Shaping a nanobody against an ester cyclase

An arginine set between two glycines was the most distinctive residue of the site, a patch of strands and loops on an ester cyclase from Actinomycetes. The binder was a nanobody. All structures and binding effects described here came from prediction rather than measurement.

Target sequence: MSQREQLIRGIYRTMFETGDVTLADRIVTPGFVDHAAPPAPVPAGPDQLRAVVTYLHSVLTDIRYEIEDVLHDGDRLAYRTTMSATQTGELFGFPPNGRGFCTTQIHIVRFDGDRIAEHWACRDDLGALRQLGHIA

Starting binder: QVQLQESGGGLVQAGGSLRLSCAASGSDYIFNSMGWYRQAPGKLRELVAAITKKGIASYADSVKGRFTISRDNAKNTVYLQMNSLKAEDTAVYYCNAIELTRRDIYDYWGQGTQVTVSS

In silico complex, binder last:
Amino acid sequence: MSQREQLIRGIYRTMFETGDVTLADRIVTPGFVDHAAPPAPVPAGPDQLRAVVTYLHSVLTDIRYEIEDVLHDGDRLAYRTTMSATQTGELFGFPPNGRGFCTTQIHIVRFDGDRIAEHWACRDDLGALRQLGHIA
Amino acid sequence: QVQLQESGGGLVQAGGSLRLSCAASGSDYIFNSMGWYRQAPGKLRELVAAITKKGIASYADSVKGRFTISRDNAKNTVYLQMNSLKAEDTAVYYCNAIELTRRDIYDYWGQGTQVTVSS
């Protein structure tokens, strides 16, 4: 397992699952861009990562990630995750109903040295809404 | 094998109260969410209330202020206190429990208990 792969796995275990954003400056570059973040006027940099993690923990609990496939190409790392959580706040306009979801996400990151400079993702949000019972 | 057993249903006059209980057996797992759904004849099953293992509760609008959900994680048991009951609350009430693993979600259901509210 490469050091970059170990870093990615650590980020999910120590930040996304816990909500602890204190190490964001060490994980991403000062110019970090999250192309998959919700629309918000958050400047480029570690605050984009902090905002996403903080938002997730404001509407979800029991957040877990499994890293399934990891693919390397130069400075880029692509990976497939399984994400699970219980809904506790309003999500995509739907109130919580005591249900959870377990869905696939695909991510690409670009490294600049030992830090992440960019992030892209595609998330199965329709699948999550179906599992939560909000849509058919 | 996880089993959910409801109790506390019955016949009650409008304005009265009932307390439902649901005990889970066959696992020491503390479920990520436990809750209650109900189904009246000819209607779809609907959420009544749910509560996470950390105690965060959610309620259907139709029962807010009248029903209170609680749980005892040590006993793997969820409760529904139903006050100010109305004829429209008449339904079969089903216990539900949610288990999240890192890769899967499991949904467990009880057999249901009848609640009948007479006017």
């Amino acid at each position: 397992m490469s050091q970059r792969e170990q870093l990615i796995r650590g980020i999910y275990r120590t930040m996304f699952e816990t909500g602890d954003v204190t190490l964001a400056d060490r994980i991403v570059t000062p110019g970090f861009v999250d192309h998959a973040a919700p629309p918000a006027p958050v400047p480029a940099g570690p605050d984009q990562l902090r905002a996403v993690v903080t938002y997730l923990h404001s509407v979800l609990t029991d957040i877990r990630y499994e890293i399934e496939d990891v693919l390397h190409d130069g400075d880029r790392l692509a990976y497939r995750t399984t994400m699970s959580a219980t809904q506790t706040g309003e999500l995509f306009g739907f109130p919580p109903n005591g249900r959870g979801f377990c869905t696939t996400q695909i991510h690409i990151v670009r490294f600049d040295g030992d830090r992440i400079a960019e992030h892209w993702a595609c998330r199965d949000d329709l699948g999550a809404l179906r599992q939560l019972g909000h849509i058919a | 094998q996880v089993q959910l057993q409801e109790s506390g249903g019955g016949l009650v006059q409008a304005g009265g109260s009932l307390r439902l209980s649901c005990a889970a057996s066959g696992s020491d797992y503390i479920f990520n969410s436990m809750g209650w759904y109900r189904q009246a004849p000819g209607k779809l099953r609907e959420l009544v209330a749910a509560i996470t293992k950390k105690g965060i509760a959610s309620y259907a609008d139709s029962v807010k202020g009248r029903f209170t959900i609680s749980r005892d994680n040590a006993k793997n048991t969820v409760y529904l206190q139903m006050n100010s009951l109305k004829a429209e609350d008449t339904a079969v009430y089903y216990c539900n429990a949610i288990e999240l693993t890192r890769r899967d979600i499991y949904d467990y259901w009880g057999q249901g208990t009848q609640v009948t509210v007479s006017s």

Numbering ran sequentially along each chain, not by an antibody scheme. Every replacement was made in the binder, and each mutant was compared with the template, the best design up to that point.

The first mutant, with glutamate in place of Ser33, tyrosine in place of Asn96 and tyrosine in place of Arg103, lost much predicted affinity. In the template, Ser33 hydrogen-bonded to the backbone of target Gly98, Asn96 grazed target Arg99, and Arg103 formed salt bridges with target Glu66 and Glu68. The mutant could not be placed reliably, and no single replacement could be blamed.

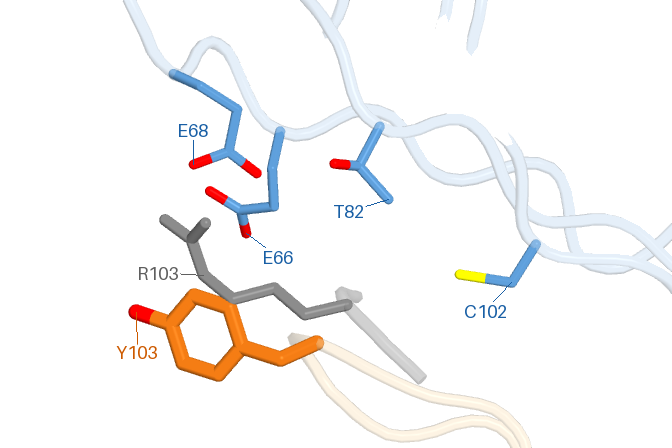
Tyrosine in place of Arg103, overlaid on the earlier pose near target Glu66 and Glu68, with the old side chain gray, the new one orange and target residues blue. In every panel, a dashed line is a polar contact in that particular model; the text goes by what most predictions agree on, which may be fewer bonds.

With glutamine in place of Ile98 and valine in place of Ile105, predicted affinity went up. In CDR3, the isoleucine at 98 had hardly reached the target, whereas glutamine lay against target Arg99 and hydrogen-bonded to the Gly100 backbone. Valine kept contact with target Cys102 and exchanged Gly100 for Gln131. An amide plausibly suited the exposed backbone, though the replacements were not separated. Both entered the template.

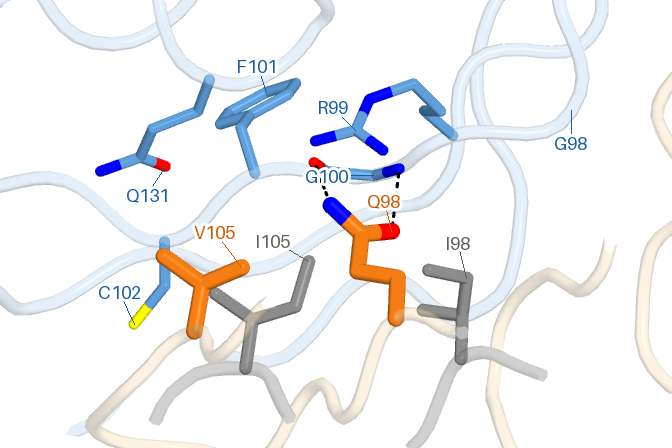
Glutamine in place of Ile98 and valine in place of Ile105, with target Arg99, Gly100, Cys102 and Gln131.

Computationally, the binder carrying threonine in place of Ser33 and leucine in place of Asp107 bound far less favorably than the template. No dependable pose emerged. Threonine retained a hydroxyl but might have crowded target Gly98, while leucine could not reproduce the aspartate's salt bridge with target Arg99.

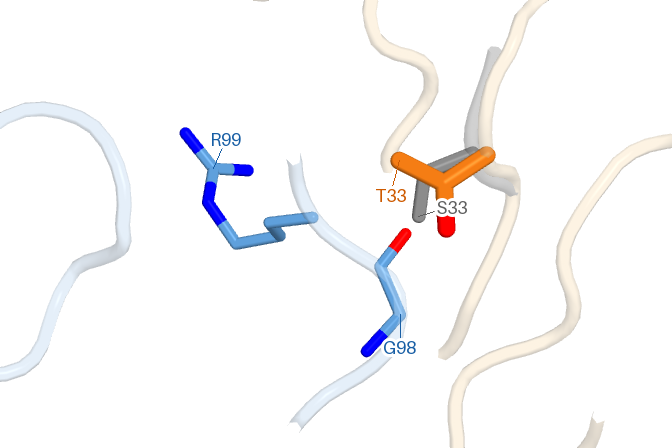
Threonine in place of Ser33, overlaid on the earlier pose beside target Gly98 and Arg99.

Valine in place of Thr52 improved modelled binding. This CDR2 threonine had touched target Gly98, and valine reached Thr86 and Thr88 as well. Exchanging a hydroxyl for a methyl probably suited the nonpolar parts of those threonines. Nearby, binder Tyr37 gained a hydrogen bond to target Arg99. The valine was kept.

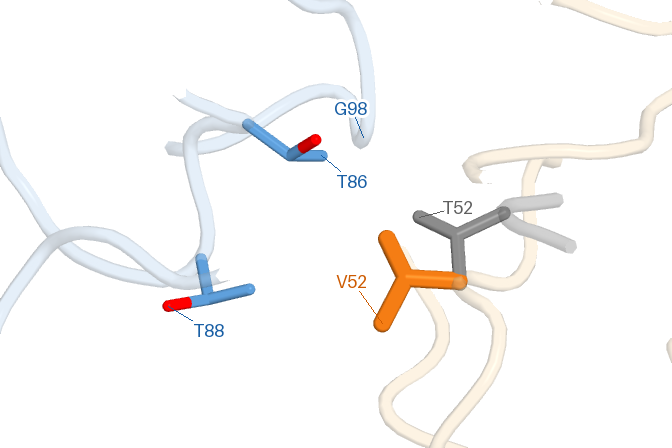
Valine in place of Thr52, with target Thr86, Thr88 and Gly98.

The mutant with isoleucine in place of Ser58 and proline in place of Leu100 seemed, by prediction, to bind less strongly than the template. Isoleucine added contact with target Thr88 but gave up the serine's hydrogen bond to the backbone of target Pro96. Proline lost the leucine's hold on target Ser84 and Ala85, and neighboring binder Thr101 lost its backbone hydrogen bond to Ser84. Either replacement could have been responsible.

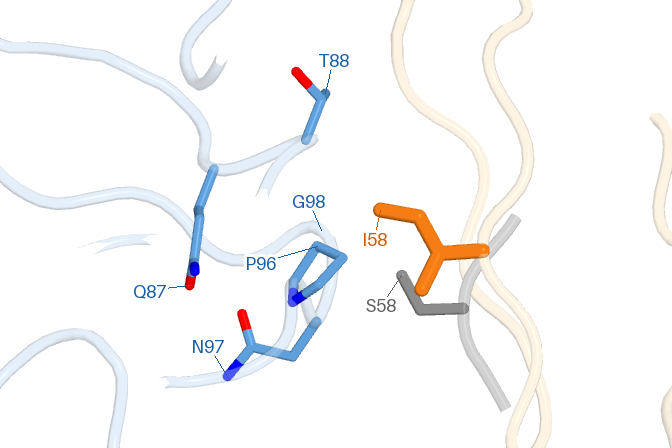
Isoleucine in place of Ser58, with target Thr88, Pro96 and Asn97.

With proline in place of Arg102, predicted binding was sharply reduced. The CDR3 arginine had formed salt bridges with target Glu17 and Glu66 and a hydrogen bond to the Tyr65 backbone, despite lying near the positive Arg64. Proline offered neither reach nor a hydrogen-bond donor, which might explain why no credible complex was found.

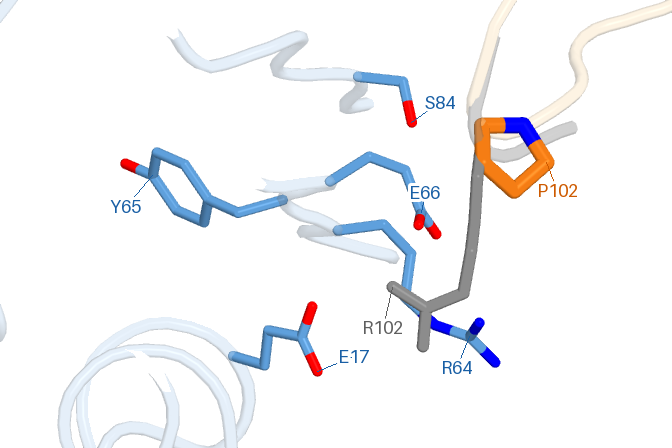
Proline in place of Arg102, with target Glu17, Arg64, Tyr65 and Glu66.

The mutant with serine in place of Arg102 lost a great deal of computed affinity. Serine touched and hydrogen-bonded to target Glu66, but the contacts with Glu17, Arg64 and Tyr65 disappeared. A short polar side chain apparently covered too little of this strand.

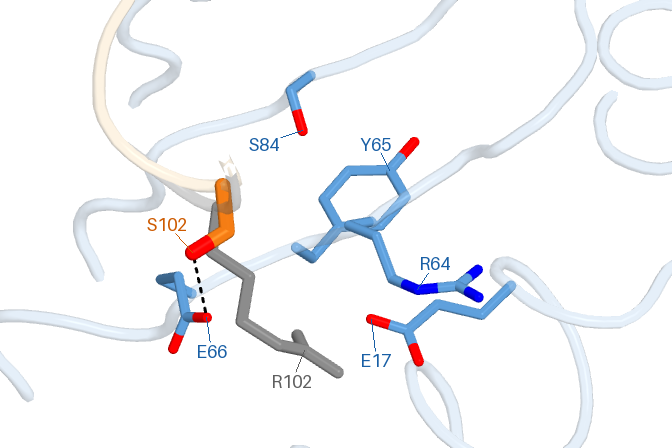
Serine in place of Arg102, with target Glu17, Arg64, Tyr65 and Glu66.

Predicted affinity rose with glutamate in place of Asp104. Both acidic side chains merely brushed target Cys102, and the only addition was a contact between binder Val52 and target Thr61, so the contacts did not readily explain the result. The glutamate was carried forward.

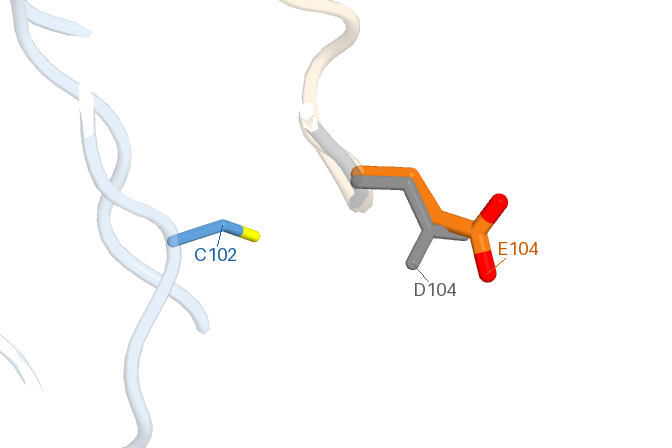
Glutamate in place of Asp104, beside target Cys102.

In the computed comparison, the binder carrying arginine in place of Gly55 bound much less favorably than the template. The glycine had made no lasting target contact, and the mutant had no trustworthy pose. Glycine can adopt backbone angles that strain other residues, so it might have been maintaining the CDR2 turn.

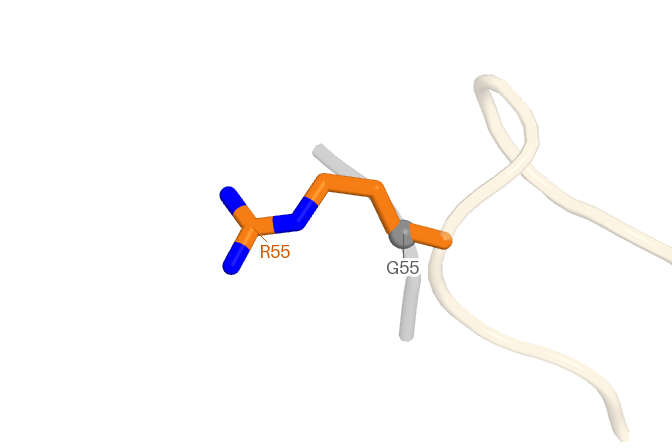
Arginine in place of Gly55, with no target residue close enough to be drawn.

Together, phenylalanine in place of Tyr29, valine in place of Leu100 and glutamine in place of Arg102 strengthened predicted binding. Neither aromatic residue steadily engaged the target. Valine kept contact with target Gly100 but released Ser84 and Ala85. Glutamine gave up the salt bridge to target Glu17, still lay along Arg64 and Glu66, and hydrogen-bonded to Ser84. A long neutral side chain might have preserved coverage while relieving repulsion from Arg64, though its contribution was not isolated. All three joined the template.

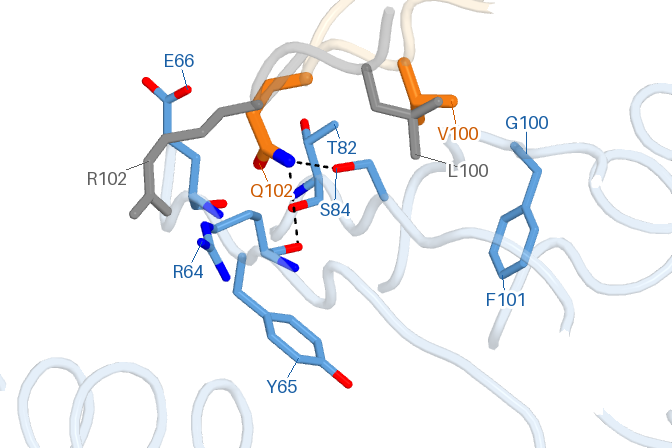
Glutamine in place of Arg102 and valine in place of Leu100, with target Arg64, Glu66, Ser84 and Gly100.

With lysine in place of Val105, the modelled binder appeared to hold the target far less strongly. Valine had rested against target Phe101. Lysine reached target Gly100 and hydrogen-bonded to the Gln131 backbone, but brought its positive charge close to Arg99. Repulsion and the lost hydrophobic contact probably outweighed the new bond.

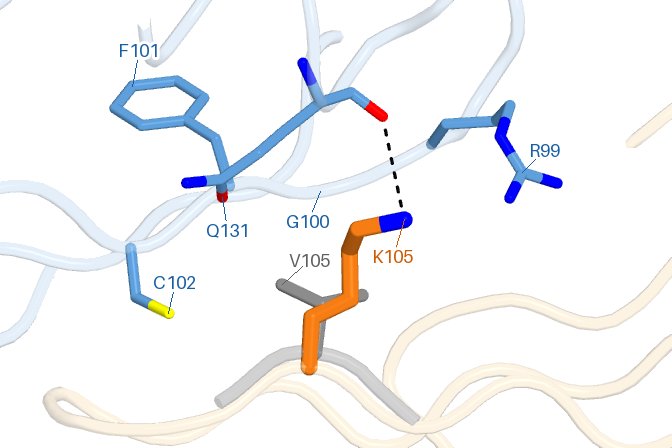
Lysine in place of Val105, with target Arg99, Gly100, Phe101 and Gln131.

After the introduction of histidine in place of Asn32, leucine in place of Ser33 and valine in place of Arg103, predicted binding fell steeply. Arg103 had by then only skimmed target Cys102, but the two CDR1 residues had hydrogen-bonded to target Asp62 and the Gly98 backbone. Larger side chains might have disrupted those bonds, although the mutant gave no reliable structure to inspect.

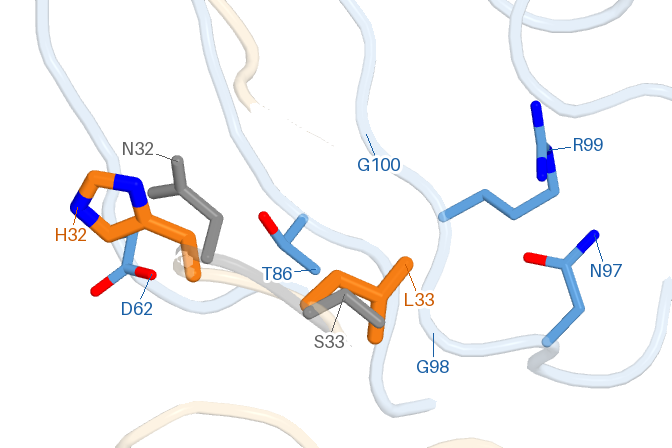
Histidine in place of Asn32 and leucine in place of Ser33, overlaid on the earlier pose near target Asp62 and Gly98.

The mutant with tryptophan in place of Ala50 gained predicted affinity. Alanine had scarcely reached target Asn97 and Gly98, whereas the indole ring spread across both and onto Thr88 and Pro96. A broad, flat ring likely fitted this loop, where proline offered a nonpolar face and glycine left the backbone accessible. This mutant became the template.

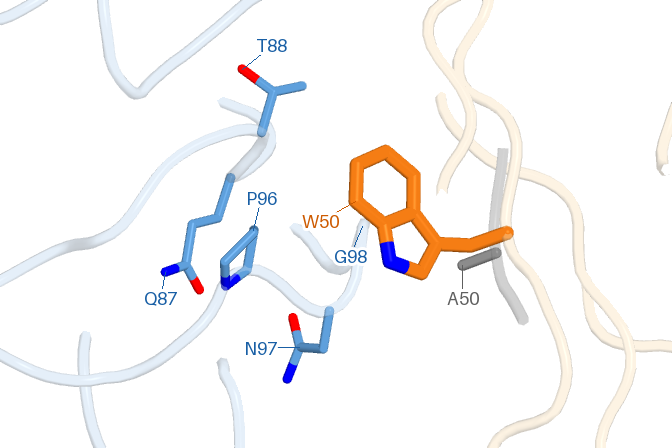
Tryptophan in place of Ala50, with target Thr88, Pro96, Asn97 and Gly98.

Predicted affinity dropped heavily with aspartate in place of Asn32 and threonine in place of Gln98. The mutant's position on the target was uncertain. Aspartate would have set a negative charge where asparagine had bonded to target Asp62, and threonine was perhaps too short to reach the backbone of target Gly100. The two effects could not be separated.

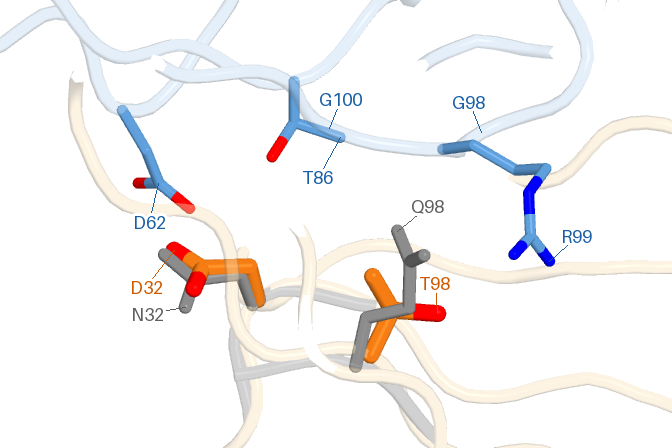
Aspartate in place of Asn32 and threonine in place of Gln98, overlaid on the earlier pose near target Asp62, Arg99 and Gly100.

Computationally, the binder carrying leucine in place of Trp50 bound far less favorably than the template. Leucine retained contact with target Gly98 but lost Thr88, Pro96 and Asn97. Taken with alanine, this suggested that the position needed breadth as well as hydrophobicity.

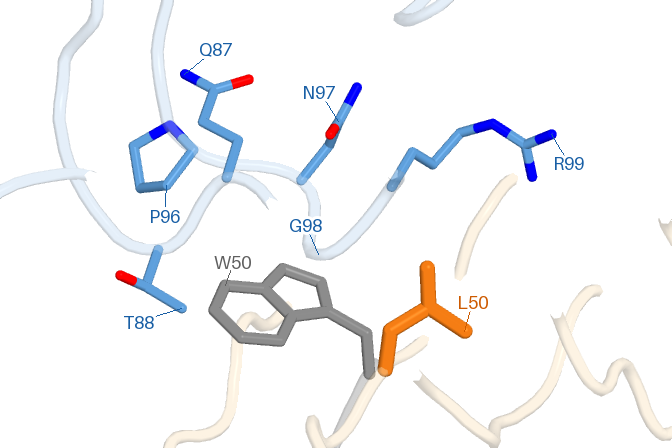
Leucine in place of Trp50, with target Thr88, Pro96, Asn97 and Gly98.

Leucine in place of Val100 weakened predicted binding. It kept contact with target Gly100 and regained Ser84 and Ala85, yet binder Gln102 lost a hydrogen bond to the backbone of target Glu66. This reversal isolated a preference for valine, which possibly held the neighboring glutamine in better position.

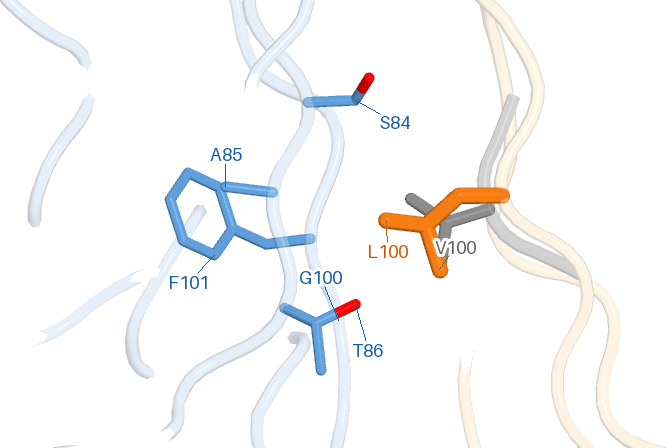
Leucine in place of Val100, with target Ser84, Ala85 and Gly100.

The best design overall was therefore the template that acquired Trp50, which also carried Phe29, Val52, Gln98, Val100, Gln102, Glu104 and Val105. It was predicted to bind far better than the start, with a confidently modelled interface.

Final binder: QVQLQESGGGLVQAGGSLRLSCAASGSDFIFNSMGWYRQAPGKLRELVAWIVKKGIASYADSVKGRFTISRDNAKNTVYLQMNSLKAEDTAVYYCNAQEVTQREVYDYWGQGTQVTVSS

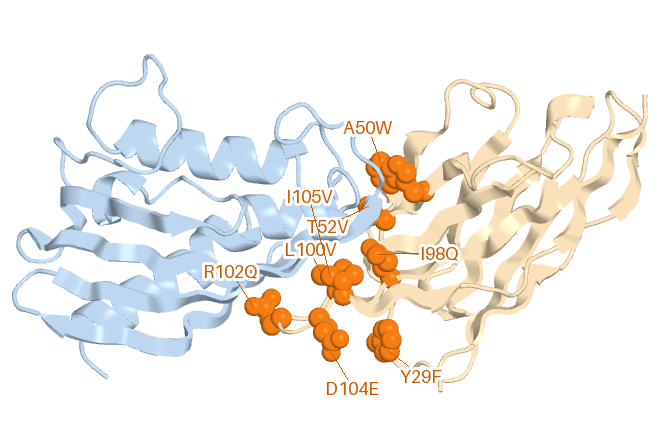
The whole final complex, with the target pale blue, the binder pale orange and side chains differing from the start as orange spheres.

The predictions favored a broad aromatic at binder position 50 over target Pro96 to Gly98, with a small hydrophobic residue at 52 against target Thr61 and Thr88. In CDR3 they favored valine at 100 and, though only tested alongside other changes, valine at 105 and glutamines at 98 and 102, whose amides reached target Gly100, Glu66 and Ser84. Glutamate was preferred at 104 for unclear reasons. The best design also kept binder Asn32 at target Asp62, Ser33 at target Gly98, and Tyr37 and Asp107 at target Arg99. The predictions argued against a positive charge at binder position 105, serine or proline at 102, a smaller side chain at 50 and arginine at 55, and every mutant that disturbed binder Asn32 or Ser33 fared poorly, always in company with other replacements.